Antibody Fv design against a bacterial DUF4160 domain-containing protein

Target sequence: MVQISWFYGIKISMFYDEHLPPHFHVEYGEYHAIVDIQKAVIIKGQLPKKQASLVIAWTFLHQDELMDNWHNAYHKKELFKIDPLR

Starting Fv, numbered sequentially along each chain: VH: EVQLVESGGGLVQPGGSLRLSCAASGFYLGLKNMNWVRQAPGKGLEWVGEIKTFGGDVTTHYAESVKGRFTISRDDSKNSLYLQMNSLKTEDTAVYYCARSRFVVGNYGLVLIGLDPWGQGTTVTVSS VL: DIVMTQTPLSLSVTPGQPASISCKSSQSLVDDDGNTYLNWVLQKPGQSPQRLIYEVSNRASGVPDRFSGSGSGTDFTLKISRVEAEDVGVYYCMQVLGPPTFGQGTKLEIK

Folding the sequences together gives this model.
């Protein structure tokens, strides 16, 4: 598991040996969620409403970078950091 | 390296049809909100319509002047955007641009900050 | 639809001198969250449009700092502090609060 971003207490991570669909993991306090990159929606778990909105907005902004990181993970290449929300 | 290239313009008669293409490179077009904008000869810019994805749902919106006659679609495997133009009128004569919507995150979600990049345009002439 | 009105429609400016373009919208461009959806777009001769200013006053990447935007609500201004030869083209204000609409354009020439 590689942390690829962090903002407002929200941790964004990606695993090397993940299955389809392309996704990433989110941690916020006790909450855990999985986000579908291409649809920009939470597909497992949950987040408080505000944090969910921020993660979804961040996902939409960074979909190209997230997909590139997913392809790197699939091909066992290094993952890069993605800019946090400001 | 982010680039949009339009093609498929030409001369058509009123009532005819034409299909425009917009090929993207340097980004995943199917993940973006995309627009068509046109410019009649010697005139200003006019938005034609958009295609966007939210929550896996694909939606399209059109300017009133083209609604029911124009259809926007895309092919993710070709990273391309399309404009199908039917029942063409002389007032549809223009250079047609494709353009990508740009966003920042504001305090309360996404904020649209305009269109970037724009393609080079393709010319459609509707004339007898 | 939101109507955008630009003045002047044409400017002829001596190099090194300032230029100012006004844009008025038929309704406020401010949303419920306080964001203002006013952009400026430049189309240089023989080129496609390019983004110049977004959200009233923010310069797009690569835009020189001699360009500045200001205004609020329905009244907006683009200023060029010192016009250069490369600034020739047609300037459009554009709103993106609703379905995008553009001003008529202001043609800037060097004389």
């Amino acid at each position: 598991m590689v942390q690829i971003s962090w903002f407002y207490g929200i941790k964004i991570s990606m695993f090397y040996d993940e299955h389809l669909p392309p996704h990433f993991h989110v941690e916020y306090g006790e909450y855990h969620a999985i986000v579908d990159i291409q649809k920009a929606v939470i597909i497992k778990g949950q987040l408080p409403k505000k944090q969910a909105s921020l993660v979804i907005a961040w996902t939409f902004l960074h979909q190209d970078e997230l997909m590139d990181n997913w392809h790197n993970a699939y091909h066992k290449k290094e993952l890069f950091k993605i800019d946090p929300l400001r | 390296e982010v680039q949009l290239v339009e093609s498929g313009g030409g001369l058509v008669q009123p009532g005819g049809s034409l299909r425009l293409s917009c090929a993207a490179s340097g980004f995943y077009l199917g993940l973006k909100n995309m627009n068509w904008v046109r410019q009649a000869p010697g005139k200003g810019l006019e938005w034609v319509g958009e295609i966007k994805t939210f929550g896996g749902d694909v939606t399209t919106h059109y300017a009133e002047s083209v609604k029911g006659r124009f259809t926007i679609s895309r092919d993710d495997s070709k990273n391309s955007l399309y404009l199908q133009m039917n029942s063409l009128k002389t007032e549809d004569t223009a250079v047609y641009y494709c353009a990508r919507s740009r966003f920042v995150v504001g305090n309360y979600g996404l904020v649209l900050i305009g269109l970037d990049p724009w393609g080079q345009g393709t010319t459609v002439t509707v004339s007898s | 639809d939101i109507v955008m009105t630009q003045t002047p429609l044409s400017l002829s400016v001596t190099p090194g001198q300032p230029a100012s373009i006004s844009c008025k919208s038929s309704q406020s461009l401010v949303d419920d969250d306080g964001n203002t959806y006013l952009n400026w777009v430049l189309q240089k001769p023989g080129q496609s449009p390019q983004r110049l200013i977004y959200e009233v006053s923010n310069r797009a990447s690569g835009v020189p700092d001699r360009f500045s935007g200001s205004g609020s609500g329905t009244d907006f201004t683009l200023k060029i502090s010192r016009v250069e030869a490369e600034d020739v083209g047609v300037y459009y204000c554009m709103q993106v609060l609703g379905p995008p609409t553009f001003g008529q354009g202001t043609k800037l020439e060097i004389k």

Every structure and every rise or fall in binding described here is a computational prediction, unconfirmed by measurement.

Round 1. Heavy Phe27 to Trp and heavy Gly56 to Met together give a predicted loss in binding. The original residues, in CDR-H1 and CDR-H2, only graze target Asp64 and Lys39, respectively. The variant cannot be placed reliably on the target, so contacts do not explain the loss. The starting design remains the parent sequence.

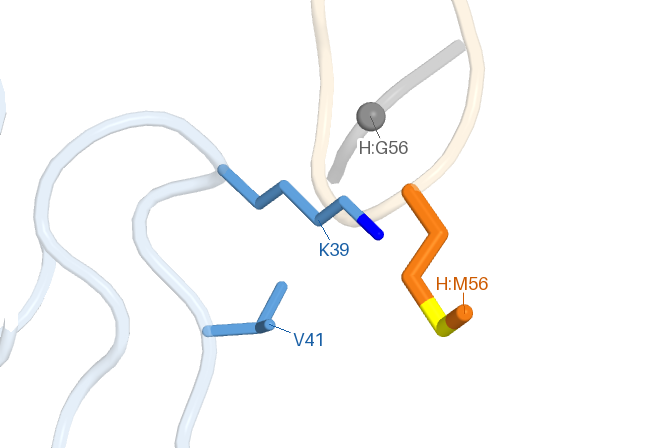
Heavy Gly56 to Met near target Lys39 and Val41, with the old residue gray, the new one orange and target residues blue. These views use one predicted model apiece and draw its polar contacts as dashes; the text counts only contacts that most of the models share.

Round 2. With heavy Leu31 to Phe and heavy Gly55 to Gln, computed binding goes up. In CDR-H1, Phe31 keeps leucine's contacts with target Gln38 and Gln63 and extends to Asp64 and Met67, while heavy Tyr28 loses touch with Met67. In CDR-H2, where glycine only skimmed the surface, Gln55 forms a main-chain hydrogen bond with the backbone of target Lys39, bonds to the Ala40 backbone and rests against Val41. Either the broader ring or the added bonds could be responsible. Both mutations enter the parent sequence.

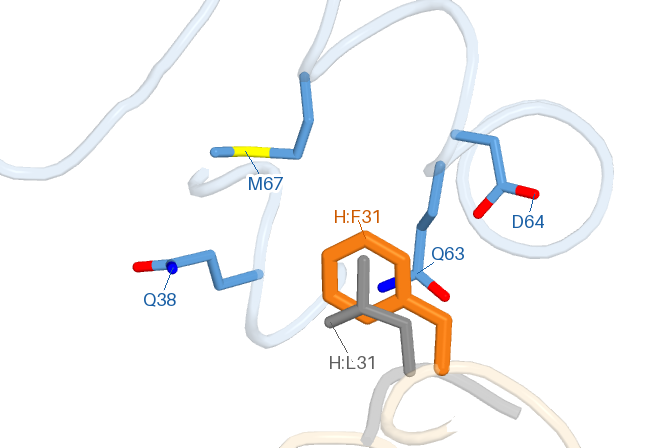
Heavy Leu31 to Phe beside target Gln38, Gln63, Asp64 and Met67.

Round 3. Heavy Phe27 to His, paired with heavy Gly56 to Ala, makes the Fv less likely to bind, by the model. No dependable structure shows what becomes of the faint contacts with target Asp64 and Lys39. As in round 1, these peripheral positions may matter through loop shape, though their effects cannot be separated.

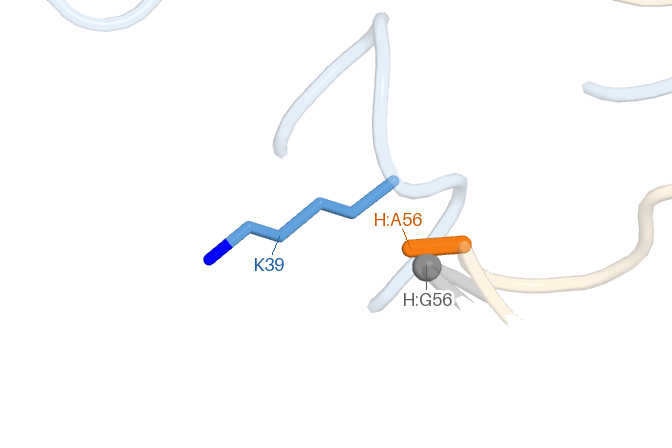
Heavy Gly56 to Ala next to target Lys39.

Round 4. Heavy Leu110 to Asp brings a large predicted loss. This CDR-H3 leucine lies against Ala57 and Phe60 on a target helix. The variant's placement is uncertain, but aspartate probably gives up a close nonpolar fit while putting a charge against side chains that cannot compensate for it.

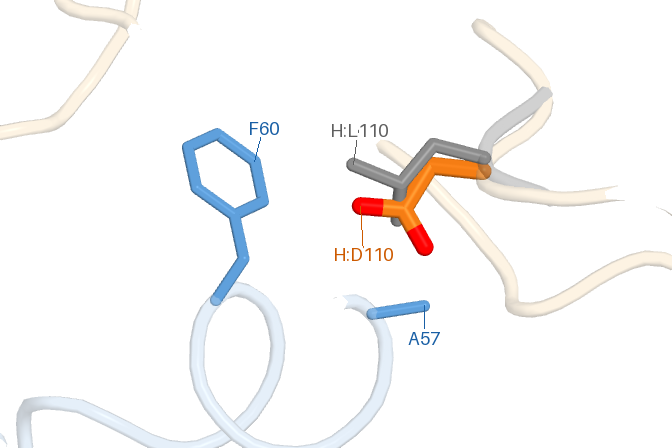
Heavy Leu110 to Asp, overlaid on the parent pose, with target Ala57 and Phe60.

Round 5. Heavy Thr53 to Ile and heavy Phe103 to Tyr send computed binding sharply down. In the parent sequence, Thr53 of CDR-H2 brushes target Phe60, and Phe103 of CDR-H3 presses against it. An added hydroxyl may suit this nonpolar spot poorly, or isoleucine may crowd its loop; there is no trustworthy complex to decide between them.

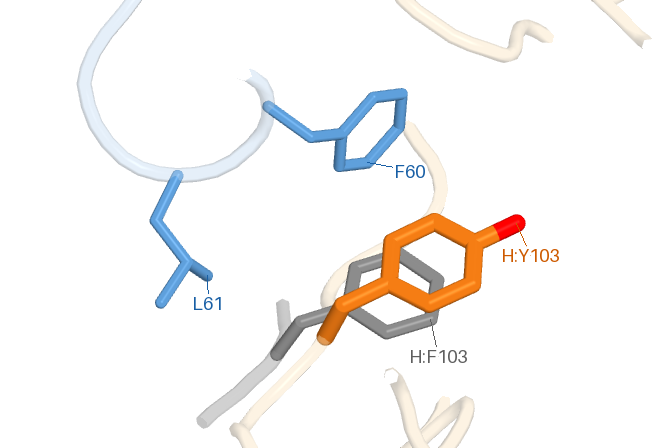
Heavy Phe103 to Tyr with target Phe60 and Leu61.

Round 6. Combining heavy Thr53 to Leu with heavy Leu110 to Ile produces a large predicted loss. Both original residues border target Phe60, with Leu110 also covering target Ala57, and the variant finds no clear binding position. Isoleucine is hydrophobic too but branches closer to the backbone, so shape may matter, although the Thr53 mutation could equally be the cause.

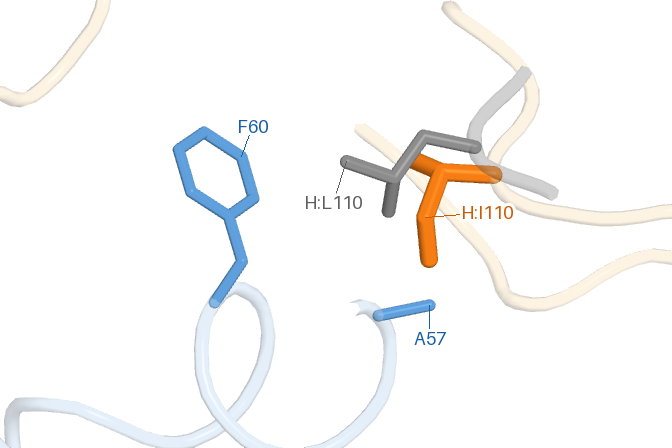
Heavy Leu110 to Ile, overlaid on the parent pose, with target Ala57 and Phe60.

Round 7. Heavy Phe31 to Ile and heavy Gln55 to Leu leave the Fv far less likely to bind, by the model. The new contacts are uncertain. Isoleucine lacks the ring that spans target Gln38 to Met67, and leucine has no side-chain amide to offer the backbone around target Ala40. Either difference could contribute.

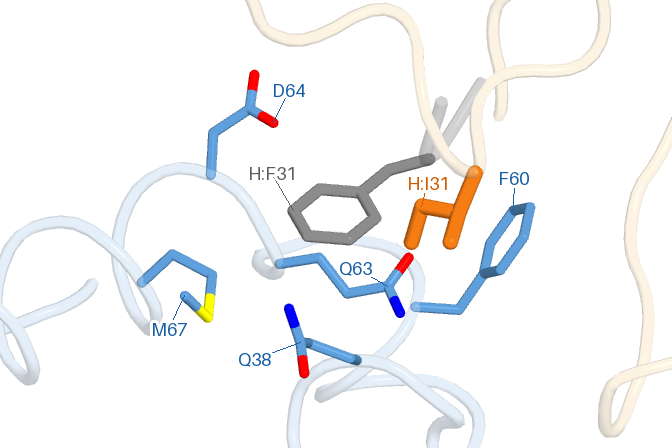
Heavy Phe31 to Ile, overlaid on the parent pose, with target Gln38, Phe60, Gln63, Asp64 and Met67.

Round 8. After heavy Gly56 to Asn and heavy Val105 to Leu, computed binding falls steeply. Val105 of CDR-H3 nestles among target Ala57, Leu61 and Leu85, while Gly56 just reaches target Lys39. Leucine may overfill the valine's space, or CDR-H2 may need glycine's flexibility, but the variant is too poorly placed to show either.

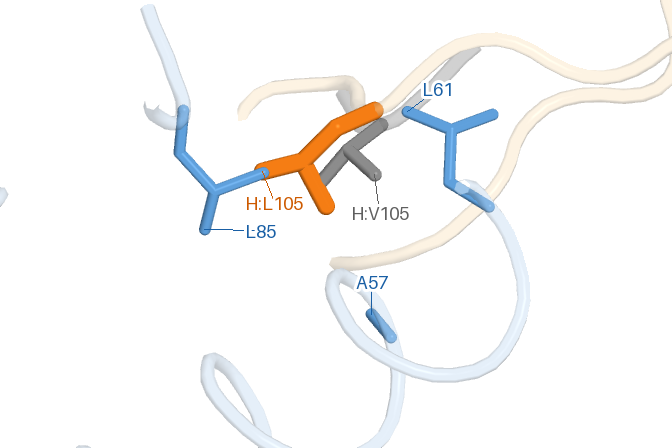
Heavy Val105 to Leu, overlaid on the parent pose, with target Ala57, Leu61 and Leu85.

Round 9. Heavy Leu110 to Met, on its own, gives a large predicted loss. Leucine's packing against target Ala57 and Phe60 gives way to an ill-defined complex. Methionine is also nonpolar, but longer and more flexible, which suggests that this site needs leucine's particular shape as well as its hydrophobicity.

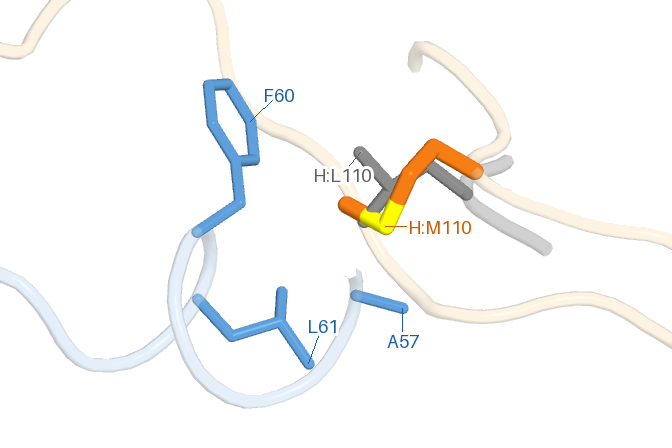
Heavy Leu110 to Met beside target Ala57, Phe60 and Leu61.

Round 10. With heavy Tyr28 to Phe and heavy Asn33 to Leu, both in CDR-H1, computed binding drops a long way. Tyr28 leans on target Asp64 and hydrogen-bonds to Asp68, whereas Asn33 hardly meets target Phe60. Removing the tyrosine hydroxyl presumably breaks that bond, but the variant has no reliable structure and the leucine may share the blame.

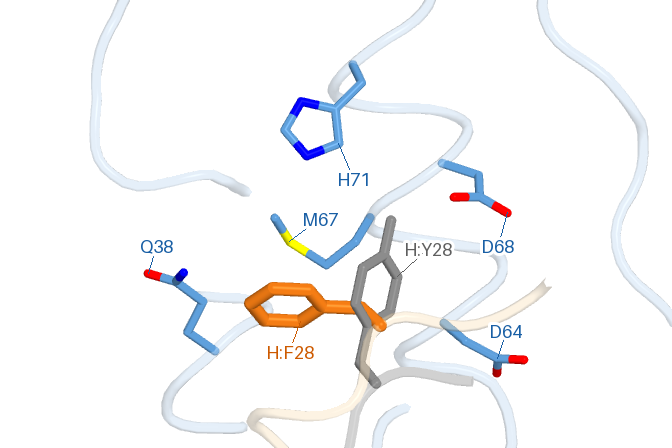
Heavy Tyr28 to Phe with target residues including Asp64, Met67 and Asp68.

Round 11. Heavy Gln55 to Ser plus heavy Leu110 to Trp makes binding much less likely, by the model. The new arrangement is unresolved. Serine may be too short to match glutamine's contacts with target Ala40 and Val41, and tryptophan may be too bulky for leucine's place against target Ala57 and Phe60.

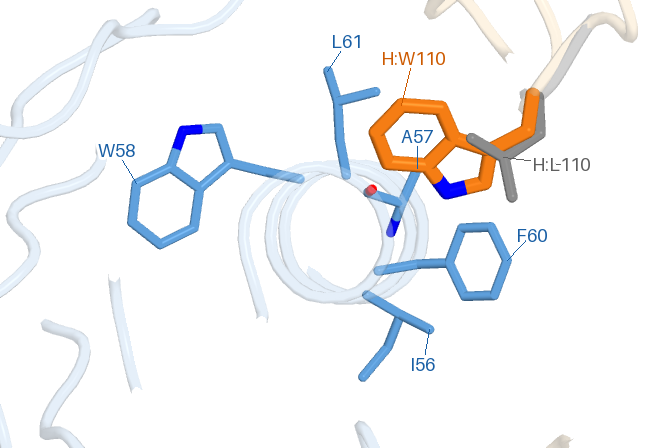
Heavy Leu110 to Trp, overlaid on the parent pose, with target residues including Ala57, Phe60 and Leu61.

Round 12. Heavy Asn33 to Phe and heavy Gly109 to Trp yield a large predicted gain. Phe33 turns a marginal contact with target Phe60 into packing between aromatic rings. In CDR-H3, where glycine had no lasting contact, Trp109 covers Ser53, Ile56 and Ala57 of the target helix. Both plausibly bury more nonpolar surface, and both join the parent sequence.

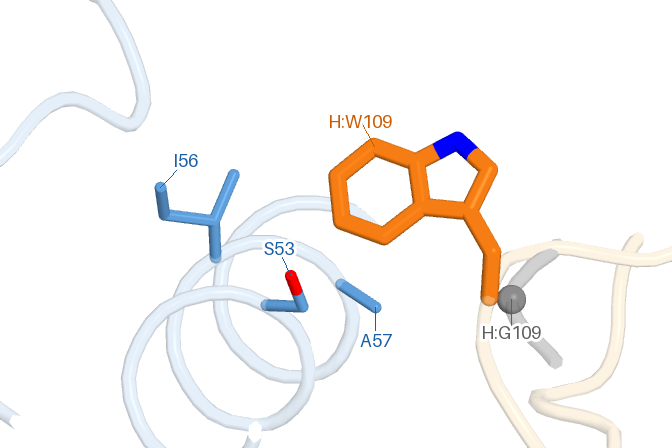
Heavy Gly109 to Trp with target Ser53, Ile56 and Ala57.

Round 13. Heavy Phe54 to Gln takes computed binding far down. The CDR-H2 phenylalanine sits against target Phe60, whereas glutamine makes no persistent contact. Neighbouring heavy Gln55 also loses its hydrogen bond to the target Ala40 backbone, so the ring appears both to supply packing and to steady its loop.

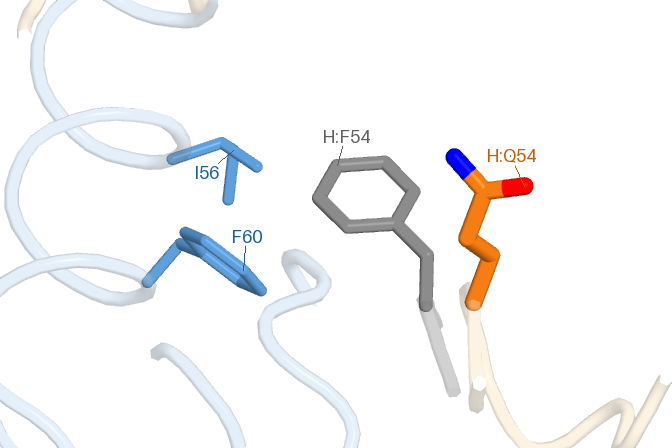
Heavy Phe54 to Gln near target Ile56 and Phe60.

Round 14. Heavy Phe31 to Ile with heavy Trp109 to Asn results in a large predicted loss. Ile31 keeps target Gln63 but trades Gln38, Asp64 and Met67 for Lys39, Ala40 and Phe60. Asn109 retains none of tryptophan's hold on the helix. Heavy Lys32 gains a hydrogen bond to target Gln63, but heavy Phe54, Gln55 and Val105 lose their respective contacts with target Phe60, Ala40 and Ala57. The disturbance reaches all three heavy loops, suggesting that one or both rings help seat the Fv.

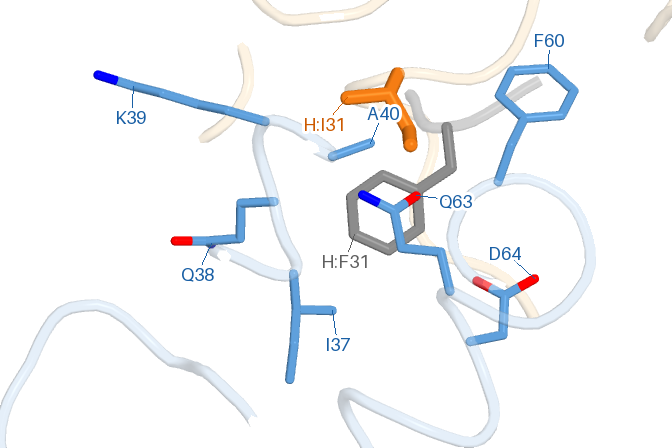
Heavy Phe31 to Ile with target residues including Gln38, Lys39, Ala40, Phe60 and Gln63.

Round 15. Heavy Gly106 to Arg makes the Fv more likely to bind, by the model. Neither residue touches the target consistently, but nearby heavy Tyr108 gains packing against target Lys50. The benefit therefore looks indirect, perhaps because replacing glycine restricts CDR-H3 to a useful shape. Arg106 is carried into the parent sequence.

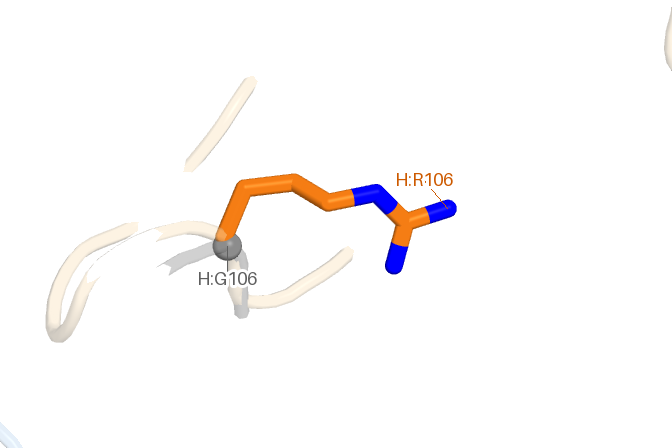
Heavy Gly106 to Arg, with no target residue near enough to draw.

Round 16. Heavy Phe33 to Leu causes a large predicted loss. The mutation removes a ring that rests on target Phe60, and the complex is no longer well defined. Leucine, also tried here in round 10, probably lacks the reach and flat face needed, which supports a contribution from Phe33 in round 12.

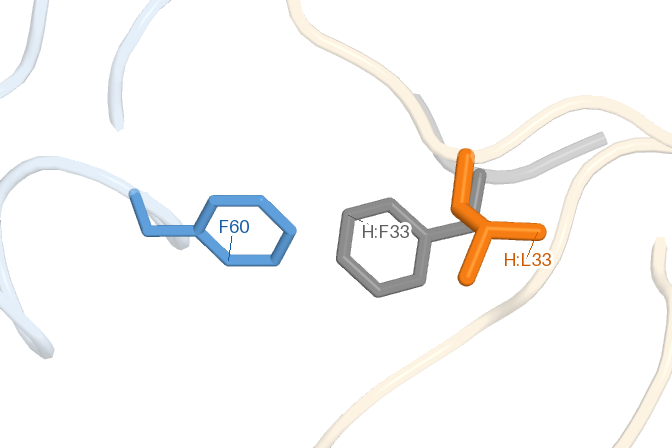
Heavy Phe33 to Leu beside target Phe60.

Round 17. With heavy Tyr28 to Val and light Asp32 to Ser, computed binding goes down sharply. Val28 preserves the backbone hydrogen bond and packing with target Asp64 but loses the bond to Asp68. Light position 32, in CDR-L1, has no stable target contact before or after. The missing hydroxyl is the simplest explanation, consistent with round 10, though neither round isolates it.

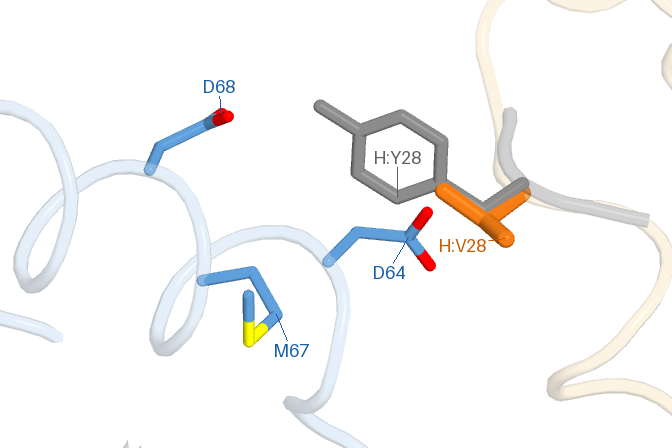
Heavy Tyr28 to Val with target Asp64, Met67 and Asp68.

The best design is the parent sequence from round 15, a large predicted gain over the start with a confidently modelled interface. It carries heavy Leu31 to Phe, Asn33 to Phe, Gly55 to Gln, Gly106 to Arg and Gly109 to Trp.

Final sequence: VH: EVQLVESGGGLVQPGGSLRLSCAASGFYLGFKFMNWVRQAPGKGLEWVGEIKTFQGDVTTHYAESVKGRFTISRDDSKNSLYLQMNSLKTEDTAVYYCARSRFVVRNYWLVLIGLDPWGQGTTVTVSS VL: DIVMTQTPLSLSVTPGQPASISCKSSQSLVDDDGNTYLNWVLQKPGQSPQRLIYEVSNRASGVPDRFSGSGSGTDFTLKISRVEAEDVGVYYCMQVLGPPTFGQGTKLEIK

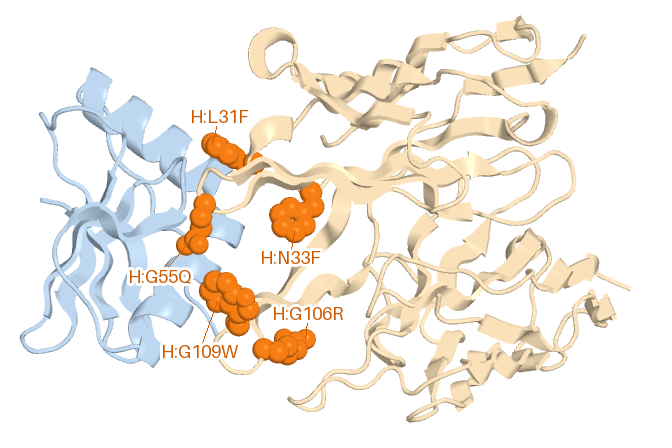
The final complex, with the target pale blue, the Fv pale orange and side chains that differ from the start as orange spheres.

The predictions favor a binder that surrounds target Phe60 and its helix with closely fitting nonpolar side chains. Here these are phenylalanines at heavy 33, 54 and 103, leucine at heavy 110, valine at heavy 105 against target Ala57, Leu61 and Leu85, and tryptophan at heavy 109 over target Ser53, Ile56 and Ala57. Heavy Tyr108 extends the patch to target Lys50 and Leu54, perhaps helped by heavy Arg106.

Around that core, they favor a broad ring at heavy 31 and matched polar groups: heavy Tyr28 hydrogen-bonding to target Asp68, heavy Lys32 in a salt bridge with target Asp64, and heavy Gln55 bonding to the target backbone at Lys39 and Ala40.

The clearest changes to avoid are aspartate or methionine at heavy 110, leucine at heavy 33 and glutamine at heavy 54. Replacing heavy Phe27, Tyr28, Thr53, Gly56, Phe103 or Val105 also accompanies predicted losses, but only in paired mutations, so those cautions are less certain.